A phenylalanine on a loop marks one side of this binding site, which continues across strand residues to an arginine on a helix. The target is a DUF503 domain-containing protein from Planctomycetota, possibly just one domain of it, and the binder is a nanobody.

Target: MVVGVLRIRLGVFEALSLKDKRRVVKSLKDRLAARHNISIAEVDDLDHRQAATLAMAMVANQARYVEGALSKIVDEVRATASASLLDYEIELL

Starting nanobody: QVQLVETGGGLVQPGGSLRLSCTASGFTFSRYSVTWYRQAPGKQRELVAVITGSGDRTNYTDSVRGRFTISRDNTKNMVYLQMNSLKPEDTAVYYCNVESHGSWGQGTQVTVSS

Structures and binding changes alike are computed from predicted interfaces, not measured. Nanobody numbering is sequential along the chain. All mutations are in the nanobody, and each design is compared with its parent, the best design so far.

Q: Does H101I leave binding unchanged?

A: No, predicted binding drops sharply. His101 in CDR3 only grazes the target's Tyr88, yet isoleucine leaves no reliable pose. So light a contact does not explain the loss.

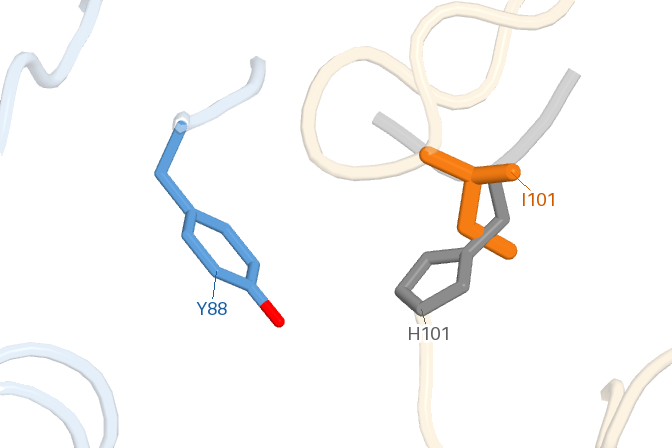
H101I on the parent's pose near target Tyr88, with the old side chain gray, the new one orange and target residues blue. Dashes in these pictures mark polar contacts in a single prediction; the text follows the consensus of the predictions, so the two can differ.

Q: Does Y32Q make the nanobody less effective at binding?

A: Yes, far less effective in the prediction. Tyr32 in CDR1 brushes the target's Arg78. With glutamine replacing the ring, the complex becomes uncertain, for reasons the contacts do not reveal.

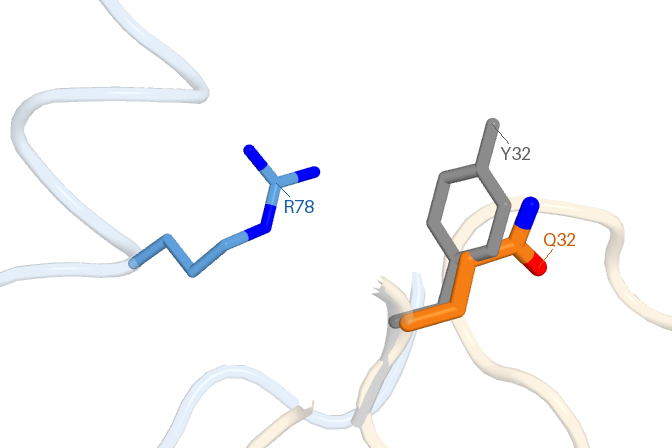
Y32Q on the parent's pose near target Arg78.

Q: Would H101V bind more weakly than the parent, or more strongly?

A: Much more weakly, the model predicts. Valine, like isoleucine, replaces the histidine beside the target's Tyr88 and gives no dependable pose. Both are hydrophobic and branch near the backbone, which may not suit this part of CDR3.

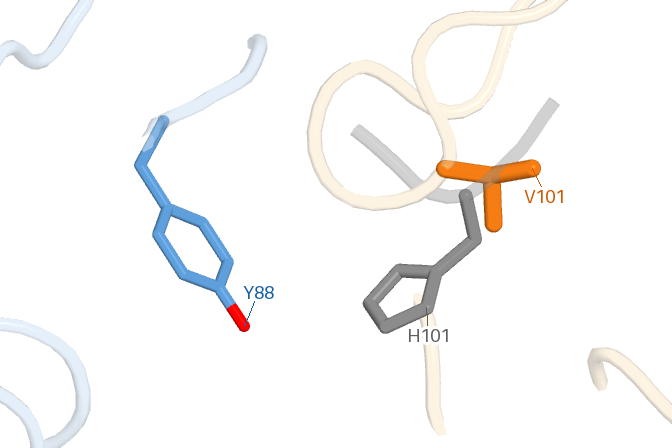
H101V on the parent's pose near target Tyr88.

Q: Does R57L reduce affinity for the target?

A: Yes, computed affinity falls steeply. Arg57 in CDR2 hydrogen-bonds to the backbone of the target's Thr80. A leucine side chain cannot donate that bond, which may be why the placement becomes uncertain.

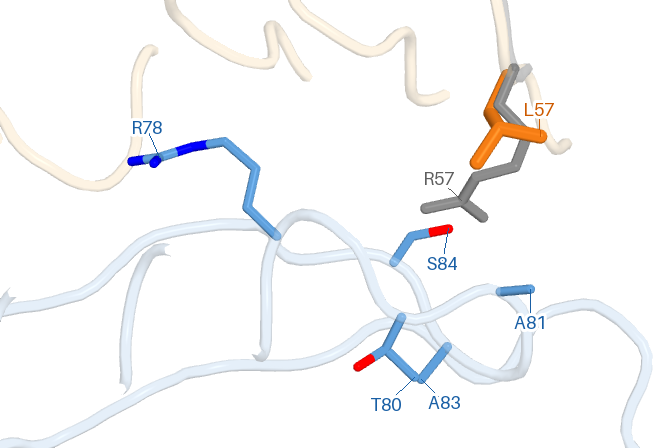
R57L on the parent's pose near target Arg78, Thr80 and Ala81.

Q: Does S100L+H101D enhance binding?

A: No, it greatly reduces predicted binding. In CDR3, Ser100 rests against the target's Tyr88 and His101 skims it. Adding bulk and a negative charge near the target's Asp87 leaves no clear pose, though neither mutation can be singled out.

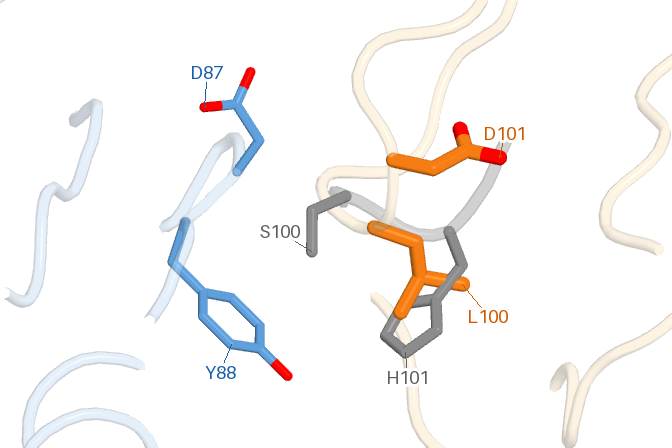
S100L+H101D on the parent's pose near target Asp87 and Tyr88.

Q: Does N59G+E99W leave binding unchanged?

A: No, modelled binding goes down. Asn59 in CDR2 packs against the target's Phe13, while Glu99 in CDR3 forms a salt bridge with Arg78 and lies against Leu85 and Tyr88. The pair removes a packing side chain and a complementary charge; either could account for the unsettled pose.

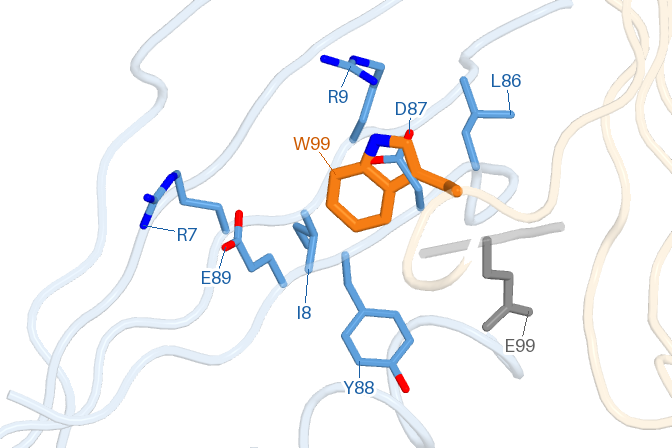
E99W on the parent's pose near target Leu86, Asp87 and Tyr88.

Q: Does S100V make the nanobody less effective?

A: Yes, it is predicted to bind far less effectively. Valine replaces the small serine against the target's Tyr88, and no convincing pose emerges. There may be little room here for a branched side chain.

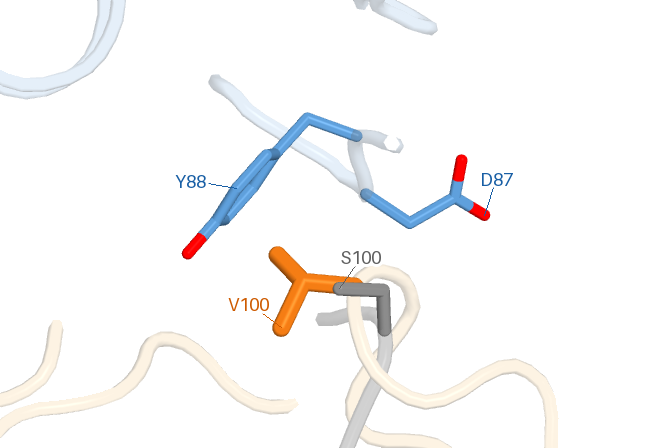
S100V on the parent's pose near target Asp87 and Tyr88.

Q: Would E99G bind more weakly or more strongly?

A: More weakly, according to the prediction. Glycine has no side chain to pair with the target's Arg78 or cover Leu85 and Tyr88, and the pose is uncertain. With no second mutation involved, this points to a real role for the glutamate.

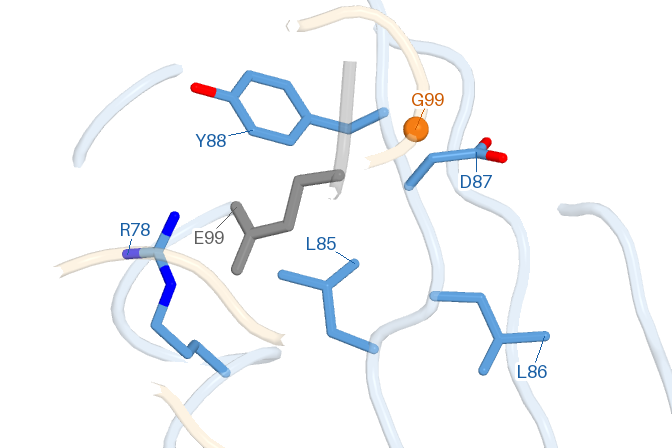
E99G on the parent's pose near target Arg78, Leu85 and Tyr88.

Q: Does N97G reduce affinity?

A: Yes, expected affinity decreases greatly. Asn97 in CDR3 makes only glancing contact with the target's Leu86 and Asp87, too little to explain why the variant lacks a reliable pose. Glycine may loosen the base of the loop.

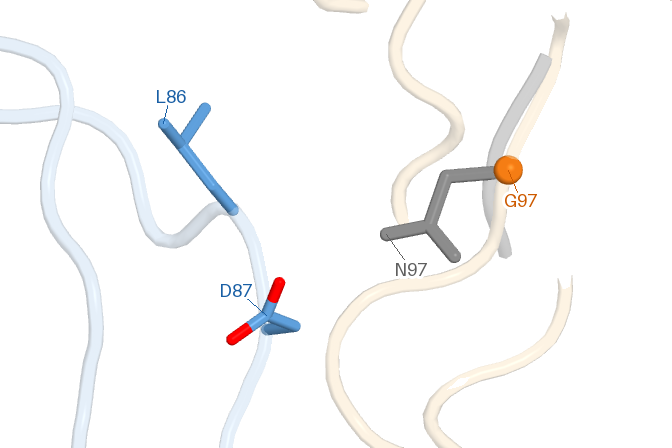
N97G on the parent's pose near target Leu86 and Asp87.

Q: Does S33L+N59K enhance binding?

A: No, computed binding is much reduced. Ser33 in CDR1 just reaches the target's Leu85, and Asn59 lies against Phe13. Both replacements are longer and might crowd the interface, but the pose is uncertain and their effects cannot be separated.

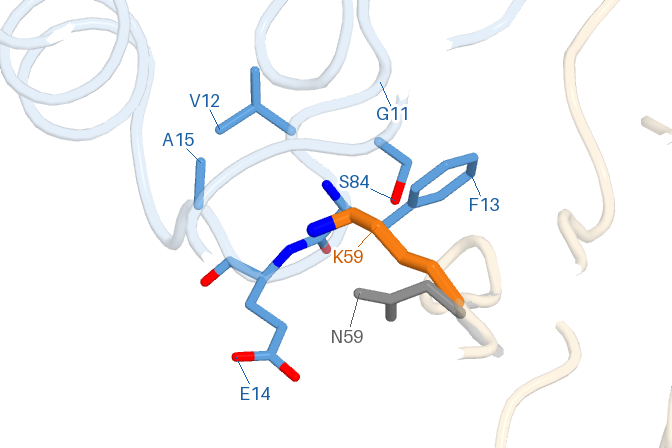
N59K on the parent's pose near target Phe13, Glu14 and Ser84.

Q: Does T35P+R57W leave binding unchanged?

A: No, predicted binding falls a long way. Thr35 in CDR1 packs against the target's Leu86, and Arg57 bonds to the Thr80 backbone. The variant has no trustworthy pose: proline could distort the nanobody's strand, tryptophan could fit poorly in place of arginine, or both.

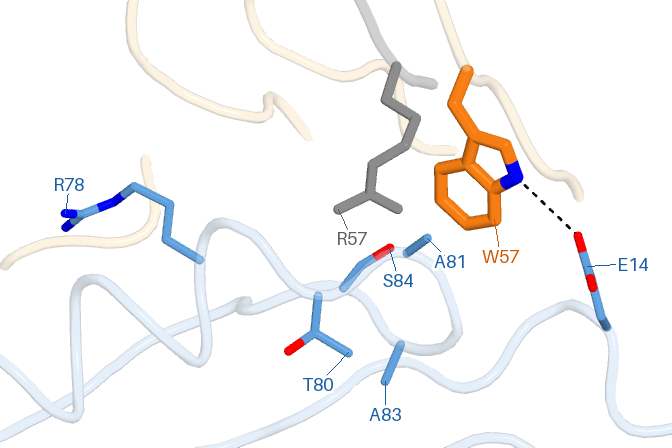
R57W near target Arg78, Thr80 and Ala81.

Q: Does R31S+S33N make the nanobody less effective?

A: No, modelled binding improves, and this design becomes the parent. In CDR1, Ser31 grazes the target's Arg78 as Arg31 did, but without a like charge. Asn33 turns serine's faint contact with Leu85 into a hydrogen bond to its backbone. Either change could contribute, and the gain comes despite framework Asp62 losing its hydrogen bond to the target's Gln50.

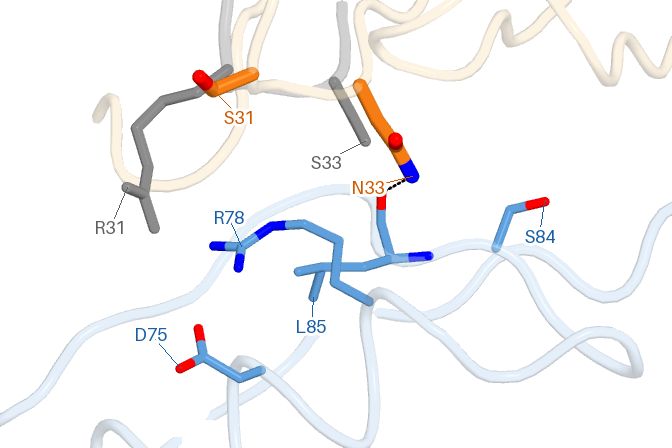
R31S+S33N near target Arg78, Ser84 and Leu85.

Q: Would S100G bind more weakly or more strongly?

A: More strongly, the model predicts, so the mutation is carried forward. Serine's packing against the target's Tyr88 gives way to a hydrogen bond from the Gly100 backbone to Asp87, while the nanobody's Val50 loses contact with target Ser84. Given the valine result, a plausible reading is that shedding bulk lets the backbone approach the target's strand.

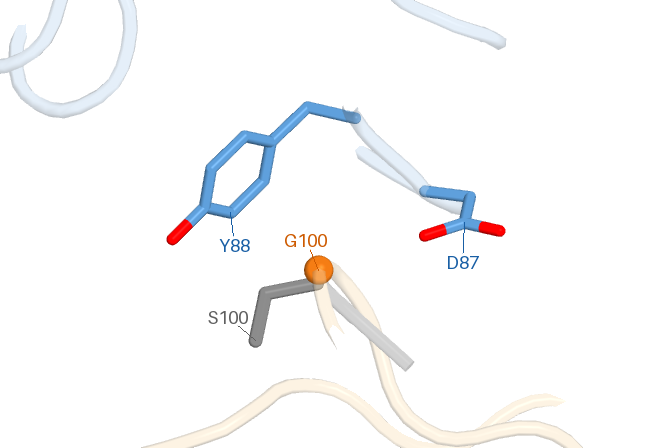
S100G near target Asp87 and Tyr88.

Q: Does R57N reduce affinity?

A: Yes, computed affinity decreases. In this parent, Arg57 hydrogen-bonds to the target backbone at Arg78 and Thr80, whereas Asn57 holds no lasting contact. Together with the leucine result, this suggests the position needs reach as well as a hydrogen-bond donor.

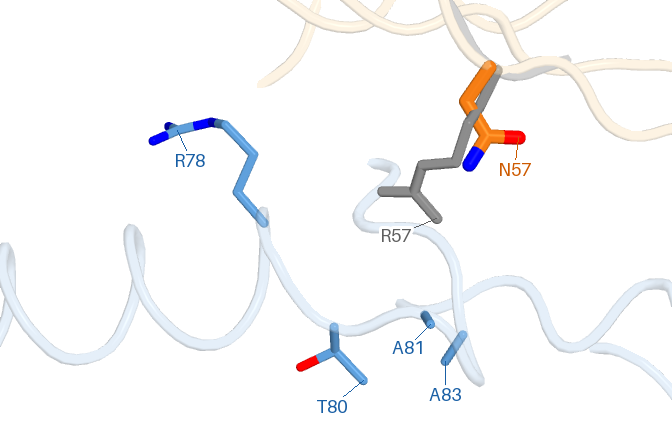
R57N near target Arg78, Thr80 and Ala81.

Q: Does N59V+G102A enhance binding?

A: No, it strongly reduces predicted binding and leaves the pose unresolved. Asn59 packs against the target's Phe13, and Gly102 in CDR3 brushes Asp87. Valine may fit the ring poorly, or alanine may restrict the loop; this design cannot tell which.

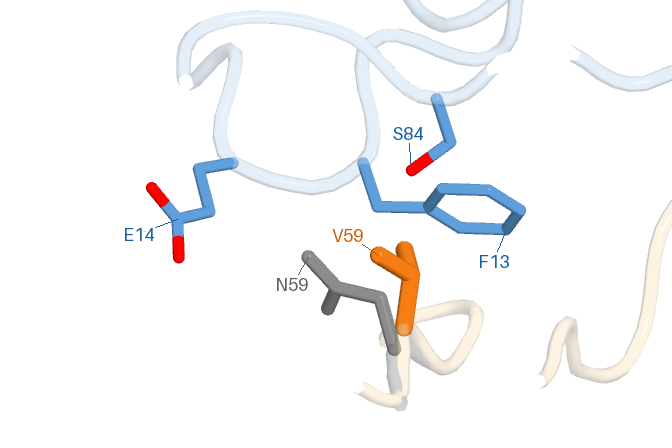
N59V on the parent's pose near target Phe13, Glu14 and Ser84.

Q: Does E99A leave binding unchanged?

A: No, modelled binding drops heavily. Alanine cannot keep Glu99's salt bridge to the target's Arg78 and offers less surface to Leu85, and no firm pose is found. Every replacement tried here removes the negative charge, so that pairing probably matters.

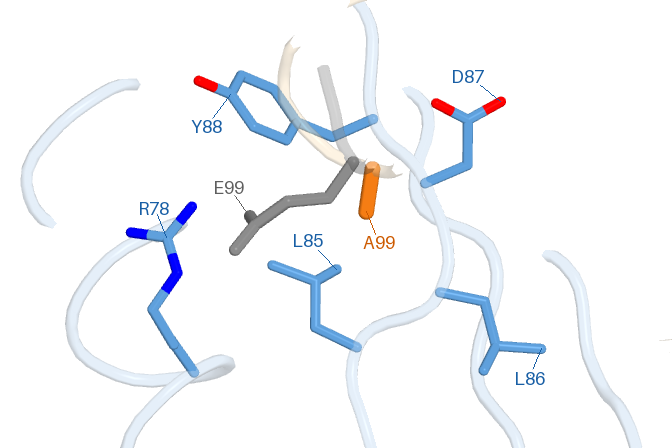
E99A near target Arg78, Leu85 and Tyr88.

Q: Does Y32K make the nanobody less effective?

A: No, it is predicted to be more effective and becomes the parent. Tyr32 has no steady target contact by this stage. Lys32 sits near the target's Arg78, a like charge that should repel it, so its own contact does not explain the gain. The nanobody's Glu99 regains packing against target Tyr88, hinting at an indirect effect. Glutamine fared badly here in an earlier parent, so simply removing the ring is unlikely to be the reason.

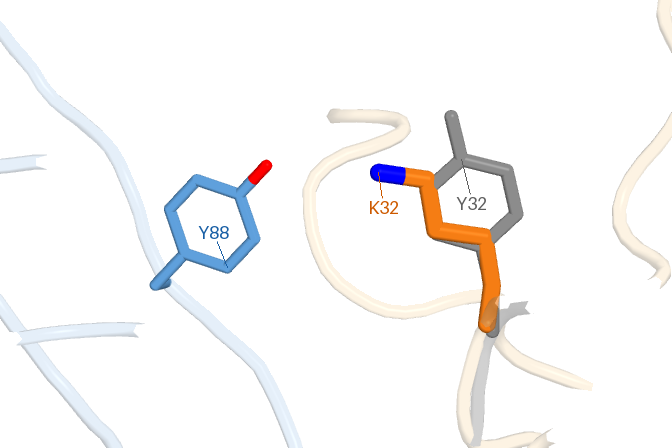
Y32K near target Tyr88.

Q: Would N33E bind more weakly or more strongly?

A: Far more weakly, by the prediction, with no reliable pose. Asn33 hydrogen-bonds to the backbone of the target's Leu85. If its amide donates to the carbonyl there, the longer, negatively charged glutamate could not stand in.

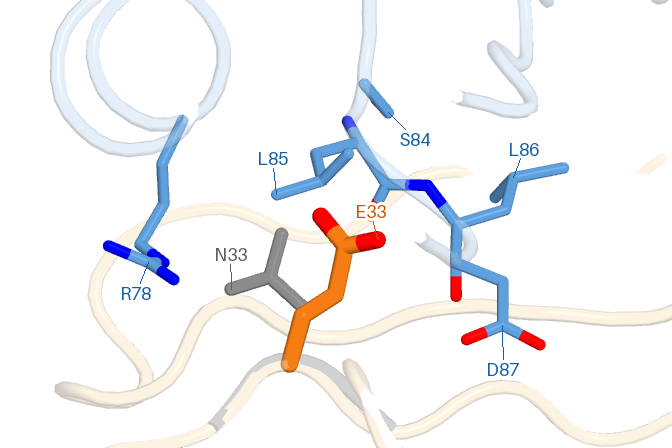
N33E on the parent's pose near target Arg78, Leu85 and Leu86.

The best design overall is R31S+Y32K+S33N+S100G. It is predicted to bind far better than the starting nanobody, and its interface is modelled with confidence.

Final nanobody: QVQLVETGGGLVQPGGSLRLSCTASGFTFSSKNVTWYRQAPGKQRELVAVITGSGDRTNYTDSVRGRFTISRDNTKNMVYLQMNSLKPEDTAVYYCNVEGHGSWGQGTQVTVSS

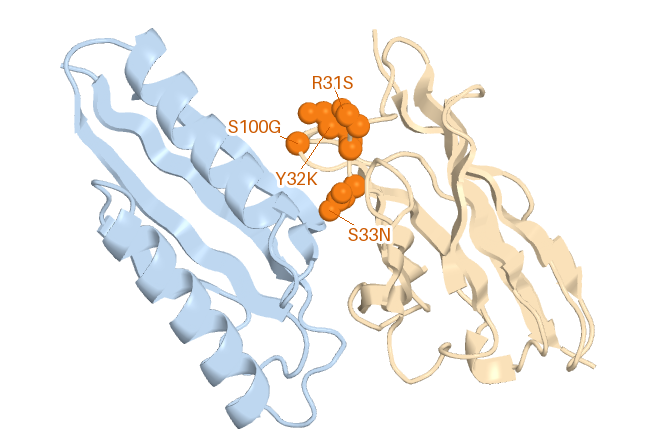
The final complex, with the target pale blue, the nanobody pale orange and side chains that differ from the start as orange spheres.

The predictions favor a binder that meets this target's strand with well-placed hydrogen bonds: asparagine at 33 for the Leu85 backbone, and glycine at 100 and asparagine at 97 for Asp87. Around the target's Arg78 and Thr80, they favor an acidic side chain at 99 and a long donor, arginine, at 57. Lysine at 32 is preferred for unclear reasons, and serine at 31 is supported only together with Asn33.

The target's Phe13 and Leu86 form a hydrophobic patch covered by the nanobody's Leu47 and Val50, with Thr35 and Asn59 alongside. Framework Tyr37, Thr61 and Asp62 add polar links to the target's Arg9, Gln50 and Arg49, respectively. None of these nanobody residues is mutated on its own, so their individual importance is untested.

The predictions argue against losing the charge at 99, shortening the side chain at 57, or placing glutamate at 33, glutamine at 32 or glycine at 97. They also disfavor branched hydrophobic residues at 100 and 101, even though the target's aromatic Tyr88 lies close by.